# Design review: a nanobody against a Bosea phage ABA sandwich protein

The target is a phage ABA sandwich domain-containing protein from an unclassified Bosea, and the sequence used may represent one domain of it. The site is a helical face, mixing acidic and hydrophobic side chains, together with the neighboring strands and loops.

Target sequence: MISEILIDEVERGFGSDPRLDADTLRALGFTSKGDGHWHFEGMTIWNSSRSVTKSLDLVIALVEWRLPDLEWHSSGQKTPCARYTAVIRSGSELGRNFEGTATSPARALLGAFLRAVRAERHGE

Starting nanobody: EVQLVESGGGLVQAGESLRLSCAASGSDSGFLYAGWYRQPPGKQREGVAAITDGDIISYAESVKGRFAISKANAKNTVYLQMNSLRPEDTAVYYCKVIIEGTQYWGQGTQVTVSS

This is the structural model for those sequences.
Amino acid sequence: MISEILIDEVERGFGSDPRLDADTLRALGFTSKGDGHWHFEGMTIWNSSRSVTKSLDLVIALVEWRLPDLEWHSSGQKTPCARYTAVIRSGSELGRNFEGTATSPARALLGAFLRAVRAERHGE
Amino acid sequence: EVQLVESGGGLVQAGESLRLSCAASGSDSGFLYAGWYRQPPGKQREGVAAITDGDIISYAESVKGRFAISKANAKNTVYLQMNSLRPEDTAVYYCKVIIEGTQYWGQGTQVTVSS
């Protein structure tokens, strides 16, 4: 279940967080099979042991595999006072945008992604 | 202006191989992400294979072991080697790339596998 508490932890945190990584992937429907990788039902095995709270590369791979037809943007600056924002567009003129704002590009896009997946599961 | 050129499609018999290419021109930046998608006749578009700048590779279960994705960063090109082709691989194949935060789709190339 993708809870508001989970999304809040993703967006407020800093750096890599292995426990939050695992919780996030489980909420997205991934399972661990003890091979050092995470597996999603109906998907090819991911060749990654990387952190979704750190690796923008991995978060992009998740977004593009799960939501390939939706466009997304990110913005922000690396300064200590700046926040990163990511927006995933629903792709319809009446659909909503899903936003994440966080301390890093990876966490911002992950927050937006969690909101988009949650909305999809609720038929939105 | 970035332009994607897809090539390598065509008509082949089952069991044969094809190699798709997707080359980006108009940018010196490499791919943050490059993926191949396909739309079989009368079906929704589906993911086939993808590779990131950090070499995270994924495949659809139906193509794993038969298809291989690779990239040539110096040429801003992504490839899809398709071996042991089956009639169910018949589809329009699209590449999608991300360069400097902007997403680009190719025009699509037809792959037809006859029995």
């Amino acid at each position: 279940m993708i809870s508001e508490i989970l999304i809040d932890e993703v967006e407020r945190g800093f750096g890599s967080d292995p426990r939050l990584d695992a919780d996030t992937l489980r909420a997205l429907g991934f399972t661990s099979k003890g091979d050092g990788h995470w597996h999603f039902e109906g998907m090819t095995i991911w060749n990654s042991s990387r952190s979704v709270t750190k690796s923008l590369d991995l978060v992009i791979a998740l977004v593009e595999w799960r939501l390939p037809d939706l466009e997304w943007h990110s913005s922000g600056q690396k300064t200590p006072c700046a926040r990163y924002t990511a927006v995933i567009r629903s792709g319809s003129e009446l659909g909503r945008n899903f936003e994440g704002t966080a301390t890093s590009p990876a966490r911002a896009l992950l927050g937006a992604f969690l909101r988009a997946v949650r909305a999809e599961r609720h038929g939105e | 202006e970035v332009q994607l050129v897809e090539s390598g499609g065509g008509l082949v018999q089952a069991g044969e191989s094809l190699r798709l290419s997707c080359a980006a021109s108009g940018s010196d930046s490499g791919f943050l992400y490059a993926g191949w998608y396909r739309q079989p006749p009368g079906k929704q578009r589906e993911g086939v294979a993808a590779i990131t700048d950090g070499d995270i590779i994924s495949y659809a279960e139906s193509v794993k072991g038969r298809f291989a994705i690779s990239k040539a960063n110096a040429k801003n090109t992504v490839y899809l080697q398709m071996n042991s082709l089956r009639p169910e691989d018949t589809a329009v194949y699209y590449c999608k790339v991300i360069i400097e935060g902007t997403q680009y789709w190719g025009q699509g190339t037809q792959v037809t596998v006859s029995s």

The target helix presents Asp57, Leu58, Ile60, Ala61, Glu64 and Trp65, flanked by target Thr44, Arg50, Pro68, Asp69 and Trp72. Numbering is sequential along each chain and follows no antibody scheme. All structures and binding effects here are computational predictions, not measurements.

Each trial mutates the best nanobody so far, called the reference. Residues below belong to the binder unless marked as the target's.

## 1. Positions 32 and 59

This trial changes leucine 32 to phenylalanine and tyrosine 59 to proline. Leu32, in CDR1, rests against target Ile60, while Tyr59, in CDR2, shares a backbone-to-backbone hydrogen bond with target Thr44.

The predicted effect is strongly negative, and no reliable binding pose emerges. Proline lacks an amide hydrogen and may distort the strand, while phenylalanine may crowd the helix. Either could be responsible.

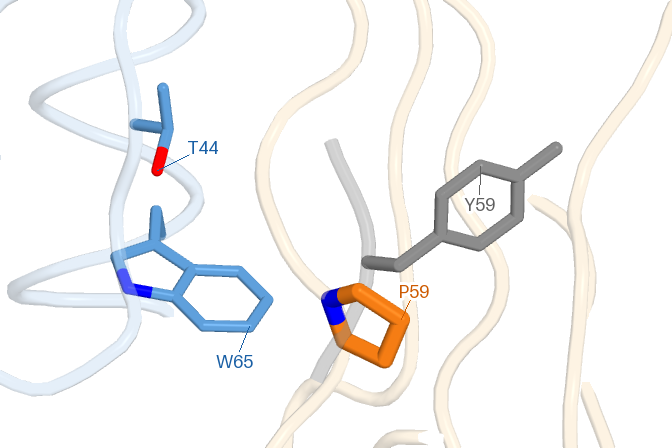
Tyrosine 59 to proline near target Thr44 and Trp65, with the old side chain gray, the new one orange and target residues blue. The close-ups each come from a single predicted structure, whose polar contacts are dashed; the discussion ignores those that don't recur across predictions.

## 2. Positions 54 and 59

The mutations, both in CDR2, are glycine 54 to lysine and tyrosine 59 to arginine. Both old residues hydrogen-bond through their backbones, Gly54 to target Arg50 and Asp57, and Tyr59 to target Thr44.

The pair is predicted to be harmless but offers no gain, so it is not kept. Lys54 lies against target Asp57 without the former bonds, and Arg59 only grazes the surface. The added positive charge may suit the acidic site, offsetting both these losses and a close approach of binder Asp53 to the like-charged target Asp57.

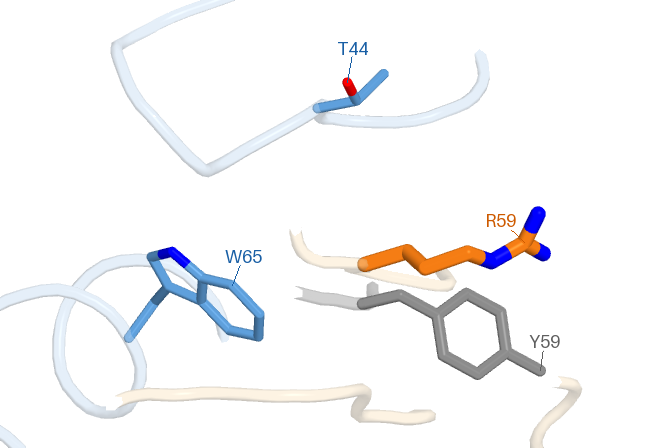
Tyrosine 59 to arginine beside target Thr44 and Trp65.

## 3. Positions 33 and 103

Here tyrosine 33 to tryptophan accompanies glutamine 103 to tyrosine. Tyr33, in CDR1, covers target Ile60, Ala61 and Glu64. Gln103, in CDR3, leans on target Trp72 and hydrogen-bonds to its backbone.

The design ranks far worse and cannot be placed on the target with confidence. Tryptophan may be too bulky against the helix, or tyrosine may fail to replace glutamine's bond, but no dependable contacts exist to settle it.

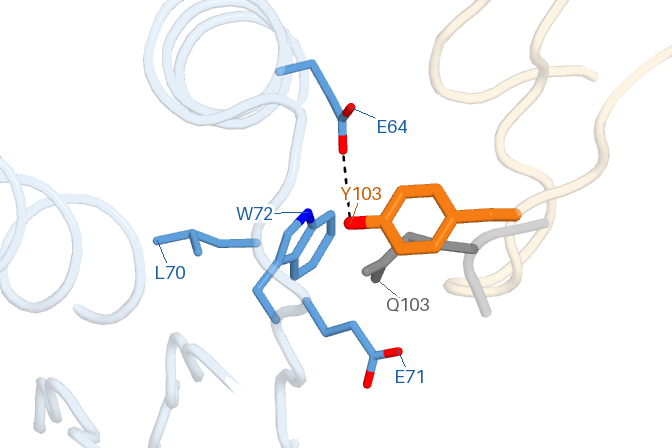
Glutamine 103 to tyrosine with target Glu64, Leu70, Glu71 and Trp72.

## 4. Positions 56 and 98

This trial changes isoleucine 56 to threonine and isoleucine 98 to valine. Ile56, in CDR2, touches target Asp57 and Leu58, and Ile98, in CDR3, touches target Glu64 and Trp72.

The result is computed to be favorable, and both mutations enter the reference. Thr56 keeps contact with target Leu58 and gains a hydrogen bond to target Arg50, while Val98 sits against target Ile60 and Trp72. A hydroxyl plausibly suits the charged surroundings of position 56 better than a hydrocarbon does, although neither mutation is tested alone.

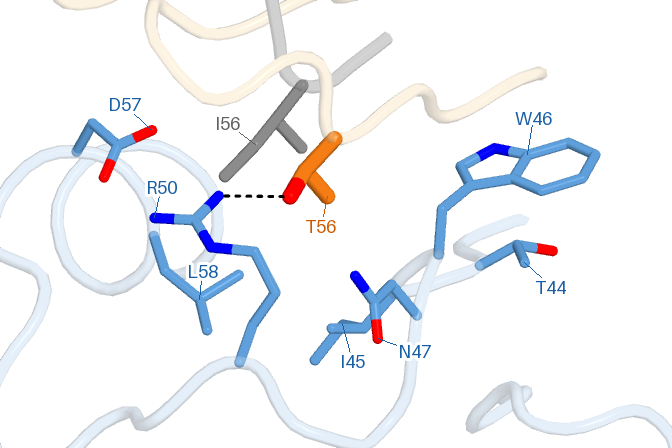
Isoleucine 56 to threonine among target residues including Arg50, Asp57 and Leu58.

## 5. Positions 54 and 103

Glycine 54 to lysine is now paired with glutamine 103 to phenylalanine. The Gly54 backbone bonds to target Arg50 and Asp57, and Gln103 bonds to the backbone of target Trp72.

The design ranks about level with the reference, which stays. Lys54 again meets target Asp57, and Phe103 lies against target Glu71 and Trp72. This packing, with a new bond from Thr56 to target Asp57, may balance the lost hydrogen bonds. Since position 103 can accept an aromatic ring, Trp33 becomes the likelier problem in trial 3.

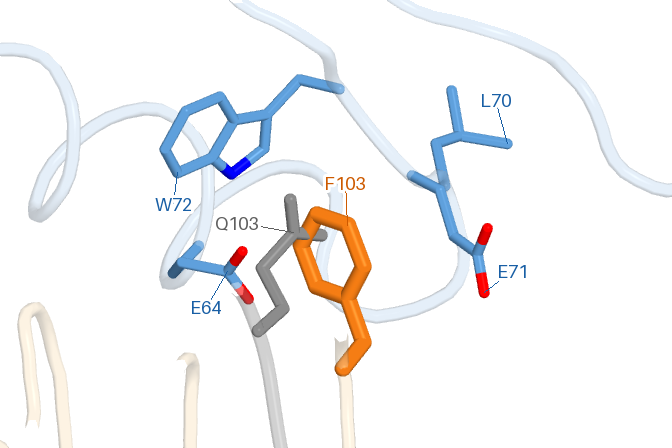
Glutamine 103 to phenylalanine with target Glu64, Leu70, Glu71 and Trp72.

## 6. Positions 52 and 58

Within CDR2, the mutations are threonine 52 to leucine and serine 58 to threonine. Thr52 touches and hydrogen-bonds to target Asp57, and Ser58 rests on target Trp65.

The predicted effect is negative. Leu52 contacts target Leu58 and Ala61 instead, and Thr58 adds target Met43. Target Asp57 loses its bonds to both position 52 and the Gly54 backbone, which probably costs more than the new hydrophobic contact returns.

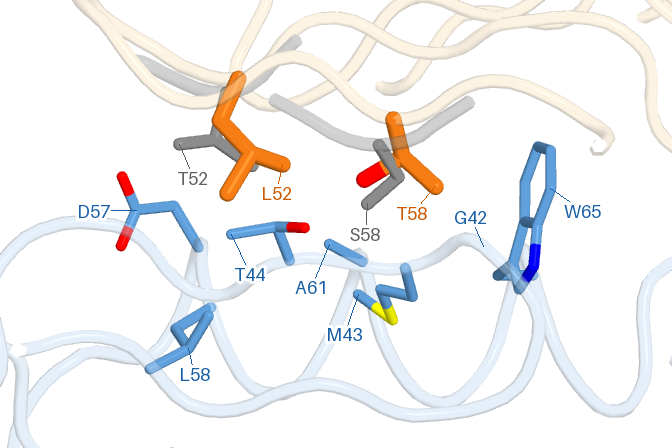
Serine 58 to threonine and threonine 52 to leucine near target Met43, Asp57, Leu58, Ala61 and Trp65.

## 7. Positions 33 and 52

This trial combines tyrosine 33 to glutamate with threonine 52 to leucine. Tyr33 lies across target Ile60, Ala61 and Glu64, and Thr52 bonds to target Asp57.

The combination is computed to be highly unfavorable and yields no trustworthy pose. The drop exceeds that of trial 6, which also carries Leu52, suggesting a further cost for replacing the ring with a negative charge beside target Glu64.

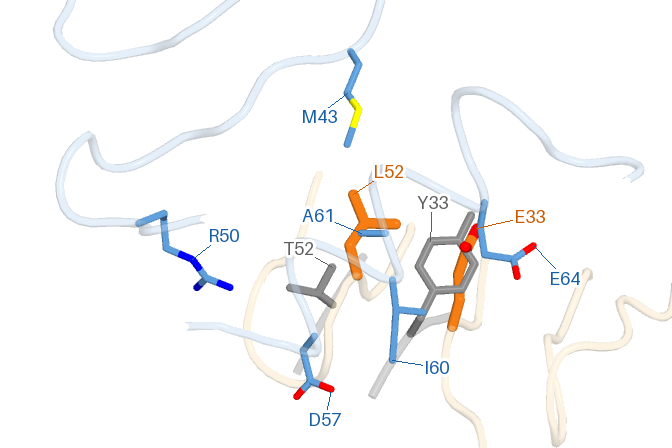
Tyrosine 33 to glutamate and threonine 52 to leucine near target Asp57, Ile60, Ala61 and Glu64.

## 8. Positions 33 and 50

The mutations are tyrosine 33 to arginine and alanine 50 to leucine. Tyr33 covers target Ile60, Ala61 and Glu64, and Ala50, in CDR2, touches target Trp65.

The pair is predicted to be very harmful. Arg33 forms a salt bridge with target Glu64, and Leu50 spreads across target Ala61, Glu64 and Trp65. However, the pose shifts, and Leu32, Thr52 and Lys96 lose packing against the helix. The new side chains seem to gain their contacts by displacing the nanobody.

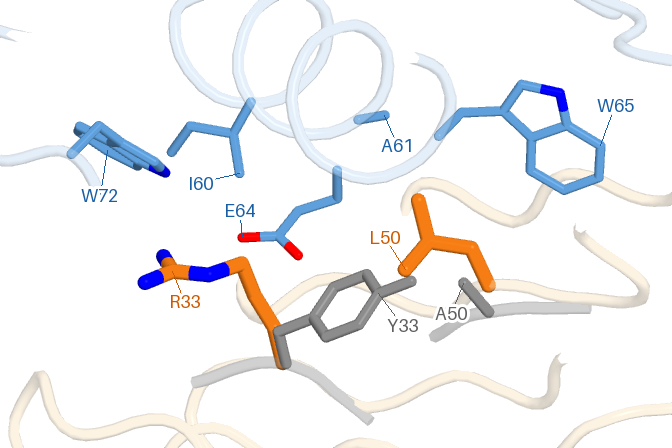
Tyrosine 33 to arginine and alanine 50 to leucine, with the old binder overlaid on the new pose, near target Ile60, Ala61, Glu64, Trp65 and Trp72.

## 9. Positions 58 and 101

Here serine 58 to phenylalanine accompanies glycine 101 to leucine. Ser58 contacts target Trp65, and Gly101, in CDR3, hardly reaches target Trp72.

The predicted effect is positive, and both mutations join Thr56 and Val98 in the reference. Phe58 settles into a hydrophobic patch formed by target Ile45, Leu58, Ala61, Leu62 and Trp65, while Leu101 rests on target Trp72. Greater burial of nonpolar surface is the likely reason, though the share from each position is unknown.

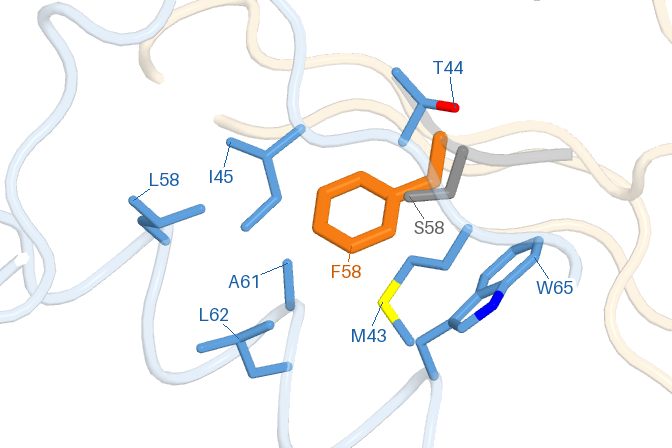
Serine 58 to phenylalanine among target residues including Ile45, Leu58, Ala61, Leu62 and Trp65.

## 10. Positions 54 and 59

This trial changes glycine 54 to serine and tyrosine 59 to tryptophan. The Gly54 backbone bonds to target Arg50 and Asp57. In this reference, Tyr59 only brushes target Gly42, Met43, Trp46 and Trp65.

The predicted effect is neutral, and the reference stands. Ser54 bonds to target Asp57 through backbone and hydroxyl, and Trp59 meets target Trp46. These gains may be canceled by lost hydrogen bonds, including those from position 54 to target Arg50 and from framework Lys64 to target Thr44.

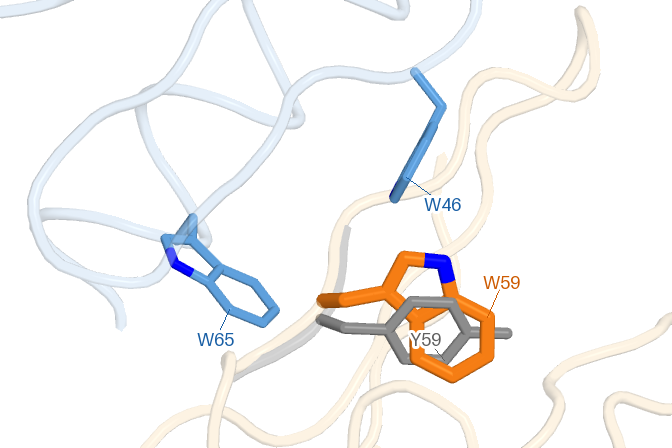
Tyrosine 59 to tryptophan beside target Trp46 and Trp65.

## 11. Positions 33 and 50

Tyrosine 33 to glutamine is paired with alanine 50 to isoleucine. Tyr33 sits on target Ile60, Ala61 and Glu64, and Ala50 on target Trp65.

The design ranks worse. Gln33 keeps the same neighbors, Ile50 adds target Glu64, and Val98 loses target Ile60. The contacts alone explain little. Glutamine may cover the helix less well than a flat ring, or isoleucine may crowd a space suited to a methyl group.

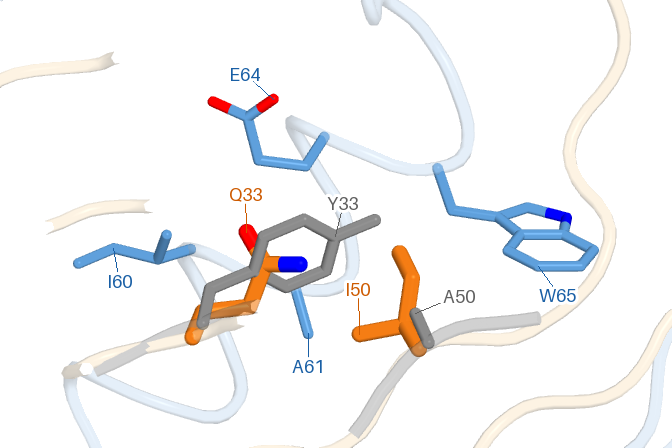
Tyrosine 33 to glutamine and alanine 50 to isoleucine with target Ile60, Ala61, Glu64 and Trp65.

## 12. Positions 58 and 96

The mutations are phenylalanine 58 to alanine and lysine 96 to isoleucine. Phe58 occupies the target's hydrophobic patch. Lys96, in CDR3, forms a salt bridge with target Glu64 and a hydrogen bond to the backbone of target Pro68.

The change is computed to be unfavorable. Ala58 reaches only target Met43 and Trp65, and Ile96 scarcely meets target Glu64. Reduced burial, the loss of lysine's polar interactions, or both could account for this.

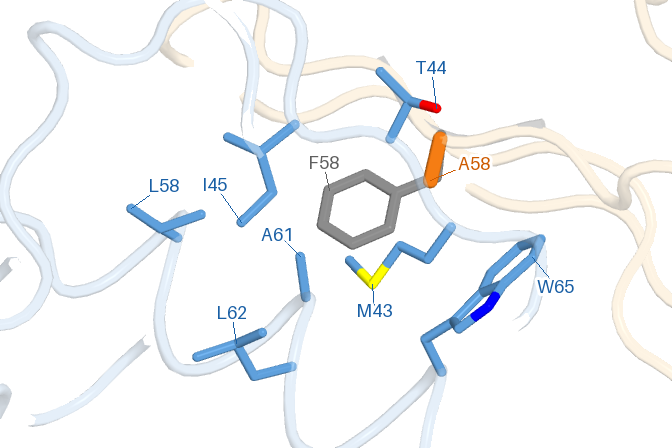
Phenylalanine 58 to alanine among target residues including Met43, Ile45, Leu58, Leu62 and Trp65.

## 13. Positions 53 and 58

This trial changes aspartate 53 to leucine and phenylalanine 58 to serine. Asp53, in CDR2, lies against target Asp57, and Phe58 contacts the patch around target Leu62 and Trp65.

The design ranks about the same, and neither mutation is kept. Leu53 still touches target Asp57, while Ser58 contacts only target Met43 and Trp65. Removing repulsion between the aspartates may compensate for the missing ring. Alternatively, Phe58 may matter less than its contacts suggest, which would point to Leu101 in trial 9 and the loss of Lys96 in trial 12.

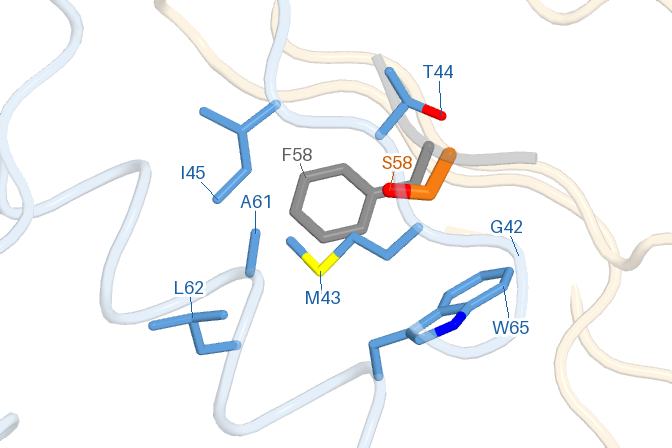
Phenylalanine 58 to serine near target Met43, Ile45, Ala61, Leu62 and Trp65.

## 14. Positions 59 and 96

Here tyrosine 59 to lysine accompanies lysine 96 to threonine. Tyr59 makes only glancing contact, whereas Lys96 engages target Glu64 and Pro68.

The pair is predicted to be harmful. Lys59 stays peripheral, Thr96 has no persistent contact, and framework Tyr37 loses its packing against target Pro68. Because position 59 appears to tolerate arginine and tryptophan, losing Lys96 is the likelier cause, consistent with trial 12.

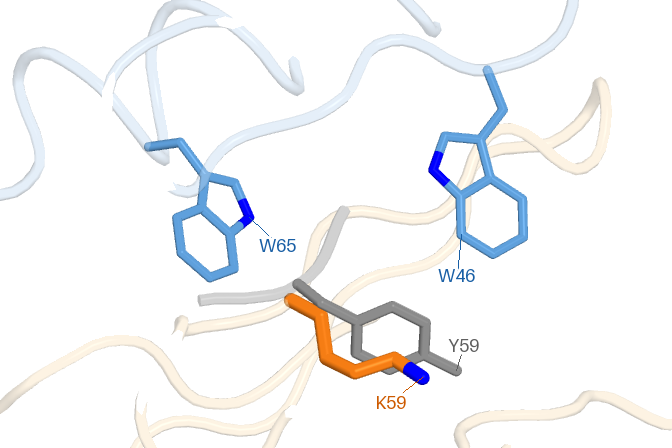
Tyrosine 59 to lysine beside target Trp46 and Trp65.

## 15. Positions 50 and 54

The mutations are alanine 50 to threonine and glycine 54 to threonine. Ala50 touches target Trp65, and the Gly54 backbone bonds to target Arg50 and Asp57.

The predicted effect is negative. Those contacts persist, and Thr54 adds a side-chain bond to target Asp57. Farther away, Lys96 loses its bond to target Pro68, and Tyr37 switches from the backbone of target Glu64 to its side chain. A branched residue at position 50 may disturb the wider fit, though Thr54 could also contribute.

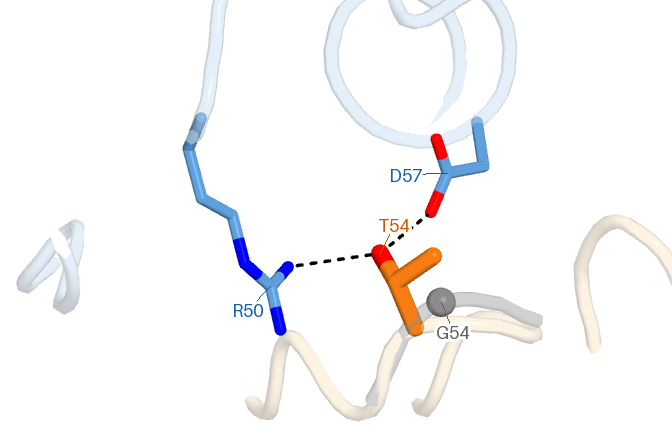
Glycine 54 to threonine with target Arg50 and Asp57.

## 16. Positions 32 and 54

This trial changes leucine 32 to methionine and glycine 54 to asparagine. Leu32 contacts target Ile60, and Gly54 bonds to target Arg50 and Asp57.

The result is computed to be neutral, leaving the reference unchanged. Met32 extends to target Leu56 as well as Ile60. Asn54 keeps the backbone bond to target Arg50 and reaches target Asp57 with its side chain. Both seem to fill much the same roles as the residues they replace.

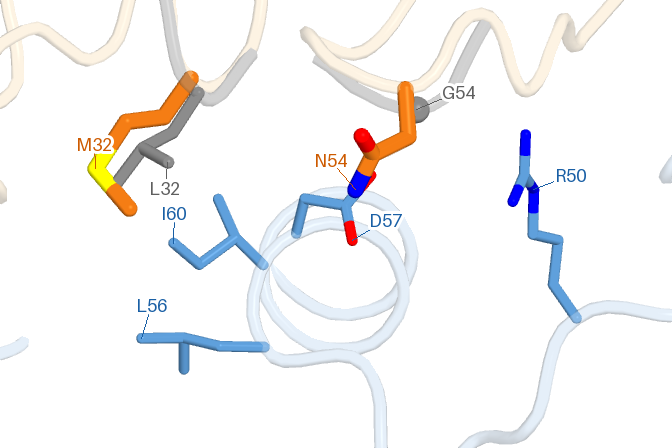
Glycine 54 to asparagine and leucine 32 to methionine with target Arg50, Leu56, Asp57 and Ile60.

## What the predictions favor

The best design comes from trial 9 and carries isoleucine 56 to threonine, serine 58 to phenylalanine, isoleucine 98 to valine and glycine 101 to leucine. It ranks better than the start, and its interface is predicted with moderate confidence.

Final nanobody: EVQLVESGGGLVQAGESLRLSCAASGSDSGFLYAGWYRQPPGKQREGVAAITDGDTIFYAESVKGRFAISKANAKNTVYLQMNSLRPEDTAVYYCKVVIELTQYWGQGTQVTVSS

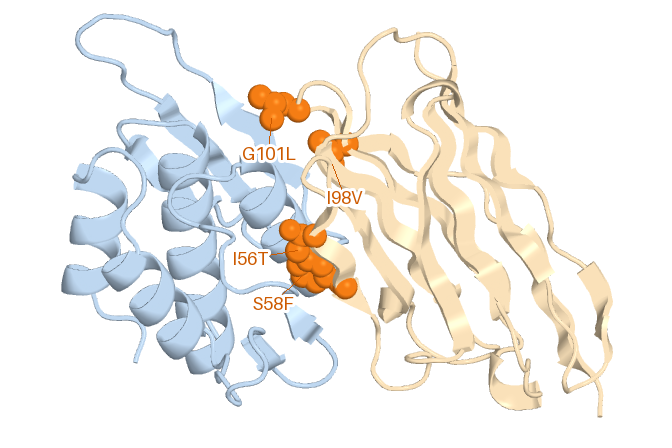
The whole final complex, with the target pale blue, the binder pale orange and side chains that differ from the start as orange spheres.

Because all mutations come in pairs, preferences at single positions are inferences. At the center, the predictions favor Tyr33 lying across the target helix, a small Ala50 against target Trp65, and a positive Lys96 engaging target Glu64 and Pro68. Every trial that replaces one of these ranks worse. Framework Tyr37 and Arg45, which bond to target Glu64 and Asp57 respectively, remain untested.

Around target Arg50 and Asp57, the predictions favor small hydrogen-bonding residues such as Thr52 and Thr56. Nonpolar side chains appear to suit the flanks, with Val98 and Leu101 on target Trp72 and Phe58 in the hydrophobic patch, although Ser58 with Leu53 does about as well. Positions 54, 59 and 103 accept some variety without a predicted gain.

The changes to avoid, on these predictions, are added bulk or charge at position 33, larger side chains at 50, leucine at 52, proline at 59 and an uncharged residue at 96. New contacts appear to help only when the nanobody keeps its fit against the helix.